The target is an ArpU family transcriptional regulator. Its site combines a loop at the N-terminus with a patch of helices and loops from further along the chain, and the binder is an antibody Fv with a heavy chain (HC) and a light chain (LC).

Target sequence: MLELFREIDEKATQVKAKKILQIYRRLCRIAGSEYTVRSASAFSDQPRSKNNQPSKGLETFVVKRLDAEREKAEIDKAISLLSSDMYKEILIRRFCKARQCSNICIYMDLDLSESEFYREQSKALLEFAEWYKAGELLVFKP

Starting design: VH: QVQLVQSGAEVKKPGASVKVSCKAFGYTFTGHLAHWVRQAPGQGLEWVGWIRPIPGITNYAQKFQGRVTMTRDTSISTAYMELSRLRSDDTAVYYCARAHYYPHVLGIWGQGTMVTVSS VL: DIQMTQSPSSVSASVGDRVTIACRASESVYNKLNWYQQRPGKAPQLLIIAASNLVSGVPSRFSGSGSGTDFTLTINSLQPEDFATYYCQQAYSLRPTFGGGTKLEIK

Nothing here is measured in a lab: all structures and outcomes are computed predictions. Residues are numbered sequentially along each chain.

The site offers hydrophobic side chains, including Leu4, Phe5, Trp131 and Phe140, alongside acidic ones such as Glu130 and Glu136. We begin with the starting design as the current lead.

Q: HC Arg52, in CDR-H2, forms salt bridges with target Glu127 and Glu130. If we change arginine 52 to leucine, does the variant retain less predicted affinity than the current lead?

A: Yes, it is predicted to retain less. No reliable placement emerges for the leucine, so its contacts are unknown. A hydrocarbon side chain can form neither salt bridges nor hydrogen bonds, which probably accounts for the loss.

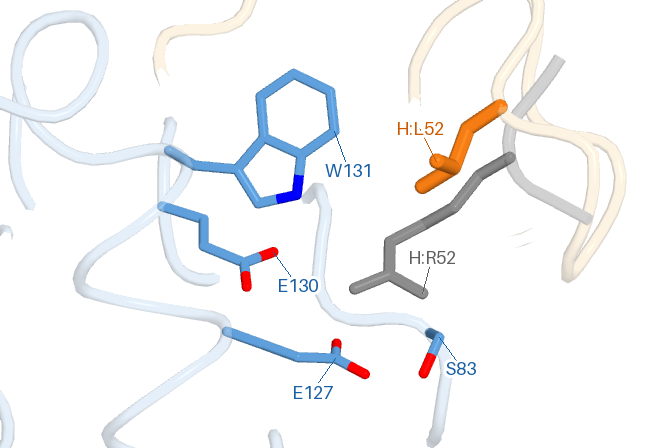
HC arginine 52 to leucine, with the old side chain in gray, the new one in orange, and target Ser83, Glu127, Glu130 and Trp131 in blue. These views use one predicted model apiece and draw its polar contacts as dashes; the text goes by what most predictions agree on, which may be fewer bonds.

Q: HC Pro103, in CDR-H3, rests against target Trp131 and Ala134. What verdict describes the predicted binding consequence of changing proline 103 to valine?

A: Decline. Where the valine would sit is uncertain. It is hydrophobic and close to proline in size, but it lacks the ring that restrains the backbone, and that ring may shape the loop for this surface.

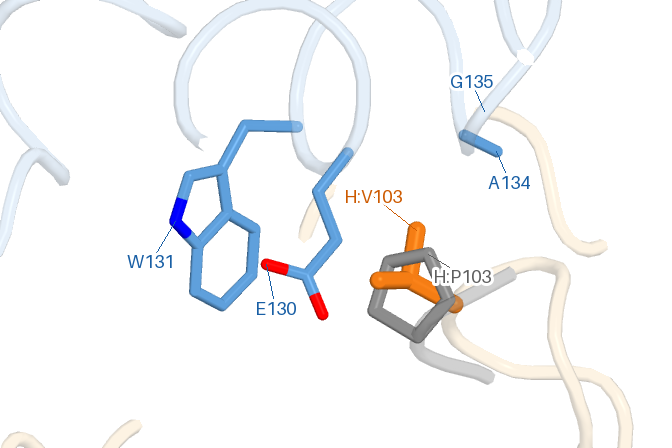
HC proline 103 to valine, with target Glu130, Trp131, Ala134 and Gly135.

Q: HC Tyr101, also in CDR-H3, leans on target Ile8. Does predicted binding rise after we swap tyrosine 101 to histidine?

A: Yes, it rises in the prediction, and this variant becomes the current lead. His101 keeps the contact with Ile8 and adds target Phe140. The smaller ring seems to settle where it can meet residues from both ends of the target chain.

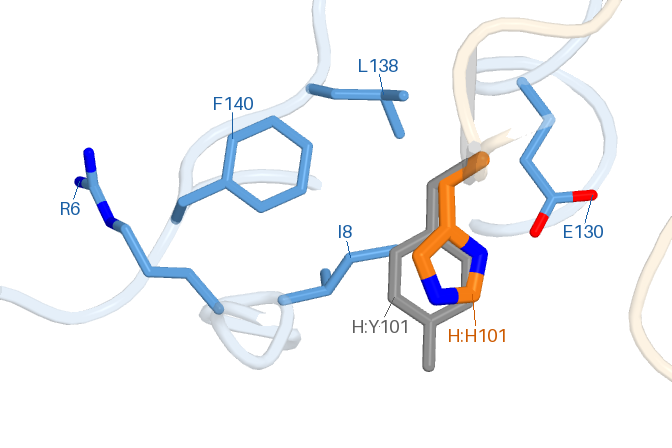
HC tyrosine 101 to histidine, with target Arg6, Ile8, Glu130, Leu138 and Phe140.

Q: In the current lead, HC Arg52 lies against target Glu127 and pairs with its charge and that of Glu130. True or false: swapping arginine 52 to alanine changes predicted binding very little?

A: False; modelled binding deteriorates sharply. The variant has no dependable pose. Alanine gives up both the charge and the reach of arginine, so it probably has little to offer this part of the target.

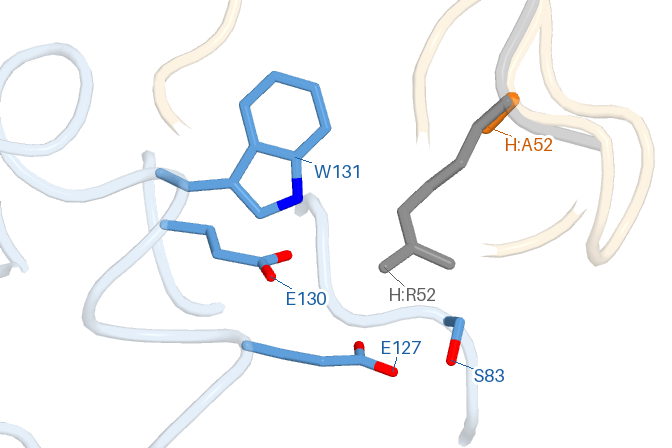
HC arginine 52 to alanine, overlaid on the earlier design's pose, with target Ser83, Glu127, Glu130 and Trp131.

Q: HC Tyr102, in CDR-H3, covers target Gly135, Leu138 and Phe140. How would swapping tyrosine 102 to arginine change the interaction?

A: It would be expected to weaken it greatly. The arginine cannot be placed with confidence. A flat aromatic ring suits this largely nonpolar patch, whereas a flexible, charged side chain would likely pay for leaving water without finding a countercharge.

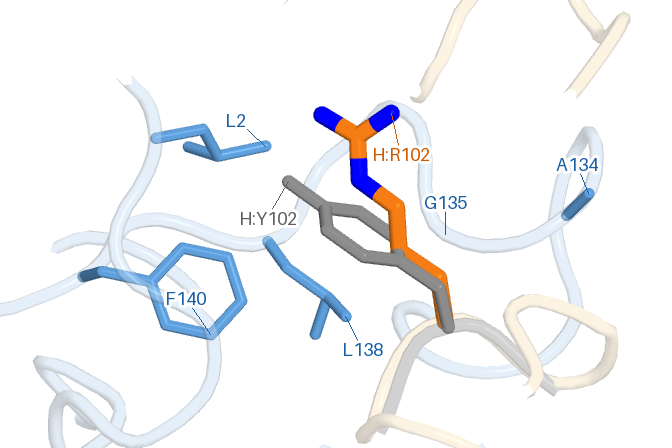
HC tyrosine 102 to arginine, with target Leu2, Ala134, Gly135, Leu138 and Phe140.

Q: HC Pro103 still sits on target Trp131 and Ala134. Proline 103 to methionine: keep or toss?

A: Toss; predicted binding worsens greatly. The new contacts are too uncertain to read. Valine and methionine are both hydrophobic and both lose, which suggests that proline's compact, rigid shape matters here. Methionine's length may add crowding.

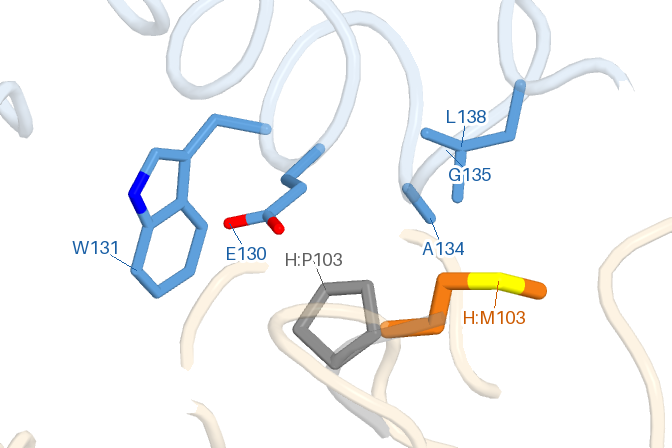
HC proline 103 to methionine, overlaid on the earlier design's pose, with target Glu130, Trp131, Ala134, Gly135 and Leu138.

Q: HC Gly107, in CDR-H3, only grazes target Leu4. Is the glycine 107 to alanine variant predicted to retain less affinity than the current lead?

A: No, it is predicted to hold more, and it becomes the current lead, carrying HC His101 with it. Ala107 now sits firmly against Leu4. The added methyl group probably fills a small hydrophobic gap, and it may also steady the loop.

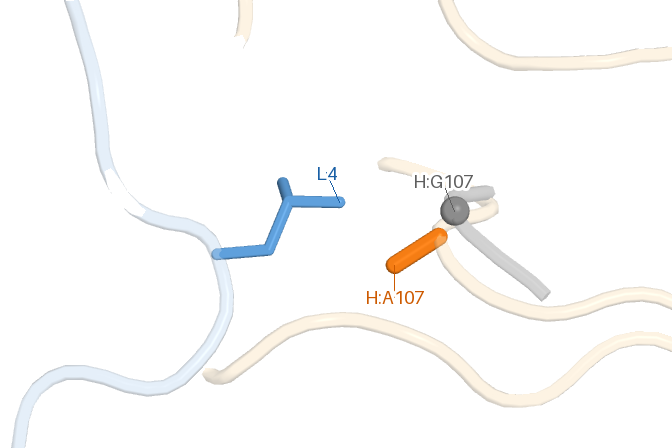
HC glycine 107 to alanine, with target Leu4.

Q: HC Arg52 still bridges to target Glu127 and Glu130. What is the computed effect on binding of changing arginine 52 to histidine?

A: Decline. His52 makes neither salt bridge and merely brushes target Trp131. Although polar, histidine is shorter than arginine and mostly uncharged at neutral pH. Like leucine and alanine, it apparently cannot supply arginine's far-reaching polar contacts.

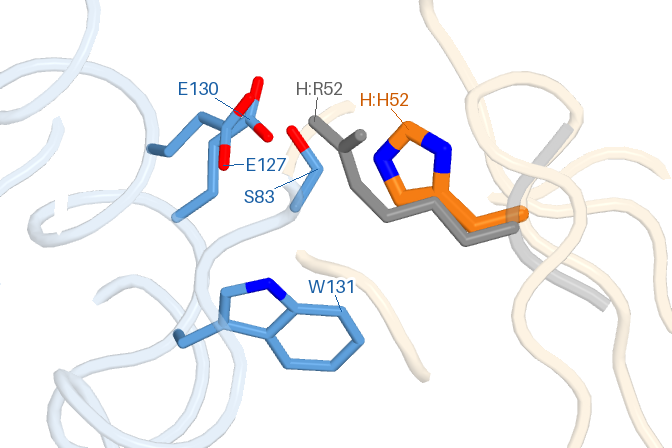
HC arginine 52 to histidine, with target Ser83, Glu127, Glu130 and Trp131.

Q: HC His100, in CDR-H3, hydrogen bonds to the backbone of target Leu4 and nestles against Leu4 and Phe140. Does modelled binding rise after we change histidine 100 to alanine?

A: No, it is predicted to fall steeply. Ala100 touches target Leu4 and Phe5, but the hydrogen bond and the Phe140 contact are gone.

Other contacts shift too. HC His101 gains a hydrogen bond to the backbone of target Arg6, and LC Ile49 meets Leu4. Meanwhile HC Ala107, LC Ser56 and LC Leu94 lose their packing against target Leu4, Glu3 and Trp131, respectively. His100 may therefore help position the target's N-terminal loop for its neighbours.

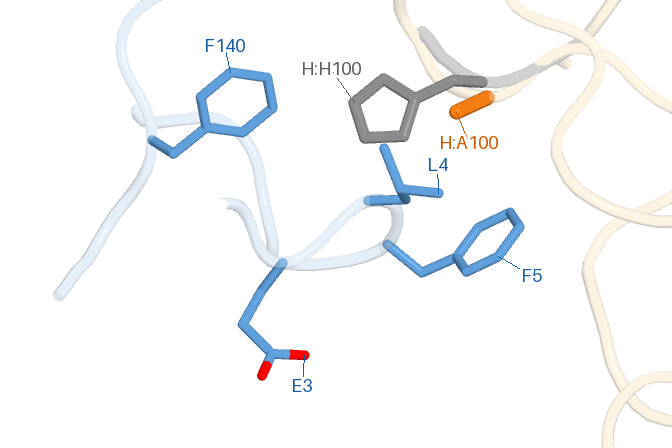
HC histidine 100 to alanine, with target Glu3, Leu4, Phe5 and Phe140.

Q: The ring of HC His100 contacts both target Leu4 and Phe140. True or false: swapping histidine 100 to phenylalanine changes predicted binding very little?

A: False; predicted binding deteriorates badly. Phe100 contacts target Phe5 instead, and HC Ala107 loses its hold on Leu4. Phenylalanine's ring cannot make the hydrogen bond to the backbone, so being aromatic seems not to be enough.

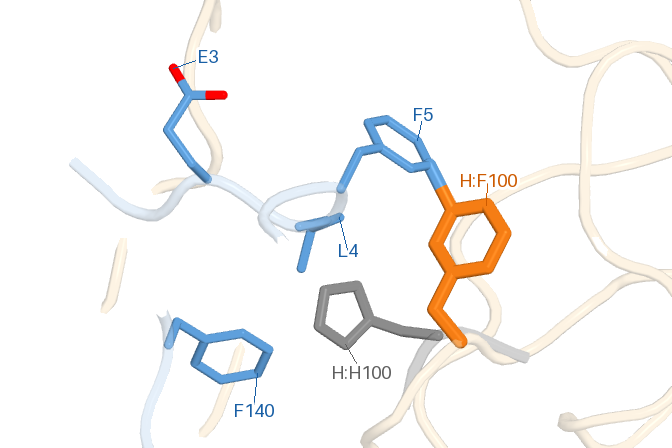
HC histidine 100 to phenylalanine, with target Glu3, Leu4, Phe5 and Phe140.

Q: Consider the same HC side chain, set against target Leu4 and Phe140. How would swapping histidine 100 to glycine change the interaction?

A: It is predicted to weaken it severely. Gly100 makes no consistent contact with the target, and LC Leu94 trades target Trp131 for Lys77. The likely cost is losing the hydrogen bond and the packing together, perhaps with a looser loop as well.

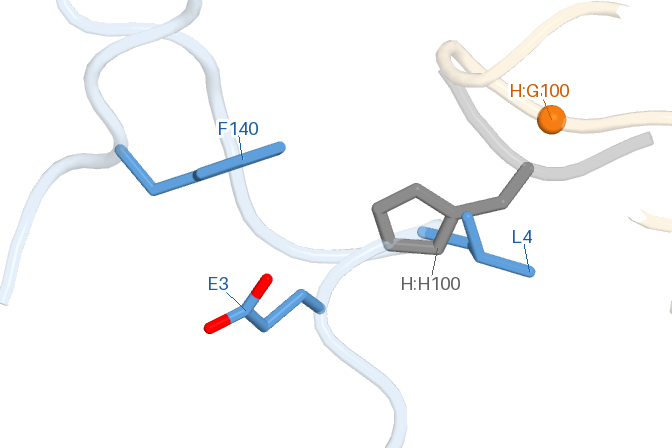
HC histidine 100 to glycine, with target Glu3, Leu4 and Phe140.

Q: HC His100 offers target Leu4 a hydrogen bond, and Leu4 and Phe140 a ring to rest on. Histidine 100 to tyrosine: keep or toss?

A: Toss; computed binding is far worse. Tyr100 lies against target Leu4 and Phe5 without the hydrogen bond or the Phe140 contact, and LC Leu94 loses target Trp131. Tyrosine can hydrogen bond, but its hydroxyl sits further out than histidine's nitrogens. Alanine, phenylalanine, glycine and tyrosine all lose the same two interactions, which suggests that histidine's exact geometry matters.

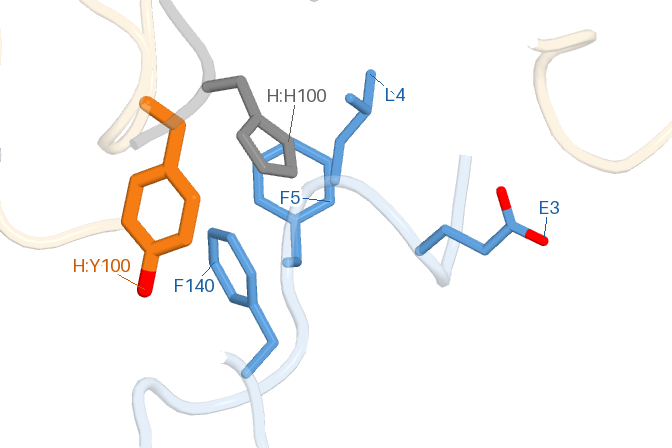
HC histidine 100 to tyrosine, with target Glu3, Leu4, Phe5 and Phe140.

Q: HC Pro55, in CDR-H2, rests on target Ser83. Does the proline 55 to leucine variant retain less predicted affinity than the current lead?

A: Yes, it is predicted to retain far less. Leu55 still rests on Ser83, so the contacts do not explain the drop. Possibly a bulkier hydrophobic group is a poor match for this polar spot.

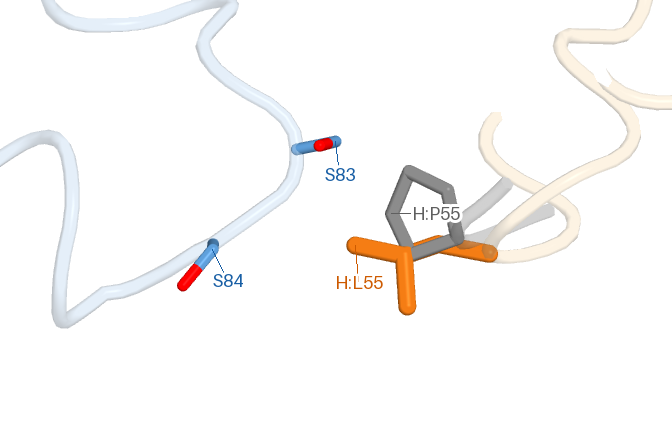
HC proline 55 to leucine, with target Ser83 and Ser84.

Q: Take HC Pro55 again, against target Ser83. What verdict describes the predicted binding consequence of changing proline 55 to aspartate?

A: Improvement. This variant becomes the current lead. Asp55 itself only skims Ser83, but nearby HC Arg52 changes partners. It gives up its salt bridges with target Glu127 and Glu130, hydrogen bonds to the backbone of target Leu81, and lies against Ser83.

The gain may thus be indirect, with the new negative charge steering the arginine into a different position. Neither the proline nor those salt bridges appear to be indispensable.

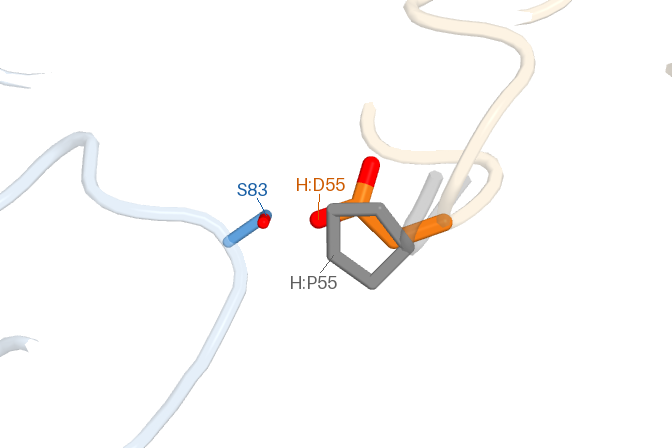
HC proline 55 to aspartate, with target Ser83.

The best design of the series carries three HC swaps: tyrosine 101 to histidine, glycine 107 to alanine and proline 55 to aspartate. Its predicted binding is far better than that of the starting design, and its interface is modelled with moderate confidence.

Final design: VH: QVQLVQSGAEVKKPGASVKVSCKAFGYTFTGHLAHWVRQAPGQGLEWVGWIRPIDGITNYAQKFQGRVTMTRDTSISTAYMELSRLRSDDTAVYYCARAHHYPHVLAIWGQGTMVTVSS VL: DIQMTQSPSSVSASVGDRVTIACRASESVYNKLNWYQQRPGKAPQLLIIAASNLVSGVPSRFSGSGSGTDFTLTINSLQPEDFATYYCQQAYSLRPTFGGGTKLEIK

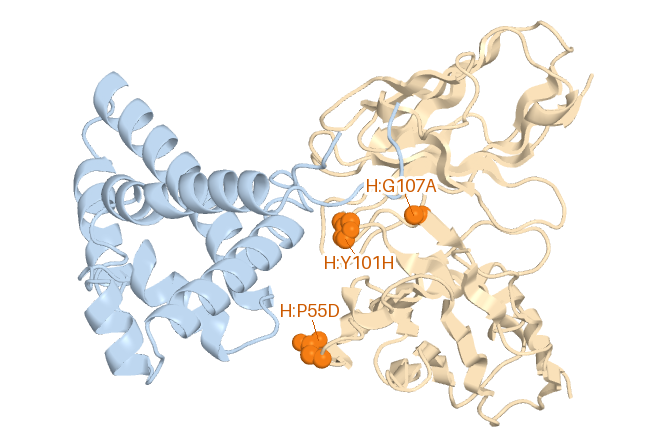
The whole final complex, with the target in pale blue, the binder in pale orange, and side chains that differ from the start as orange spheres.

So what does this target want from a binder? The predictions favor a closely fitted CDR-H3. HC His100 bonds to the backbone of target Leu4, while the small methyl group of HC Ala107 packs against the same residue. The compact ring of HC His101 spans target Ile8 and Phe140, aromatic HC Tyr102 covers the nonpolar patch around target Leu138, and rigid HC Pro103 meets target Trp131 and Ala134.

In CDR-H2 they favor a long, hydrogen-bonding arginine at HC 52 and a small, acidic aspartate at HC 55. Other modelled contacts remain untested, including HC Leu33 and Trp50 on target Trp131, the salt bridge from LC Lys32 to target Glu136, and CDR-L2 along the target's N-terminus.

The predictions argue against shortening HC Arg52, putting a bulky hydrophobic group at HC 55, bringing arginine to HC 102, or exchanging HC Pro103 for an open-chain hydrophobic residue. They also disfavor every replacement tried for HC His100, even those that keep an aromatic ring.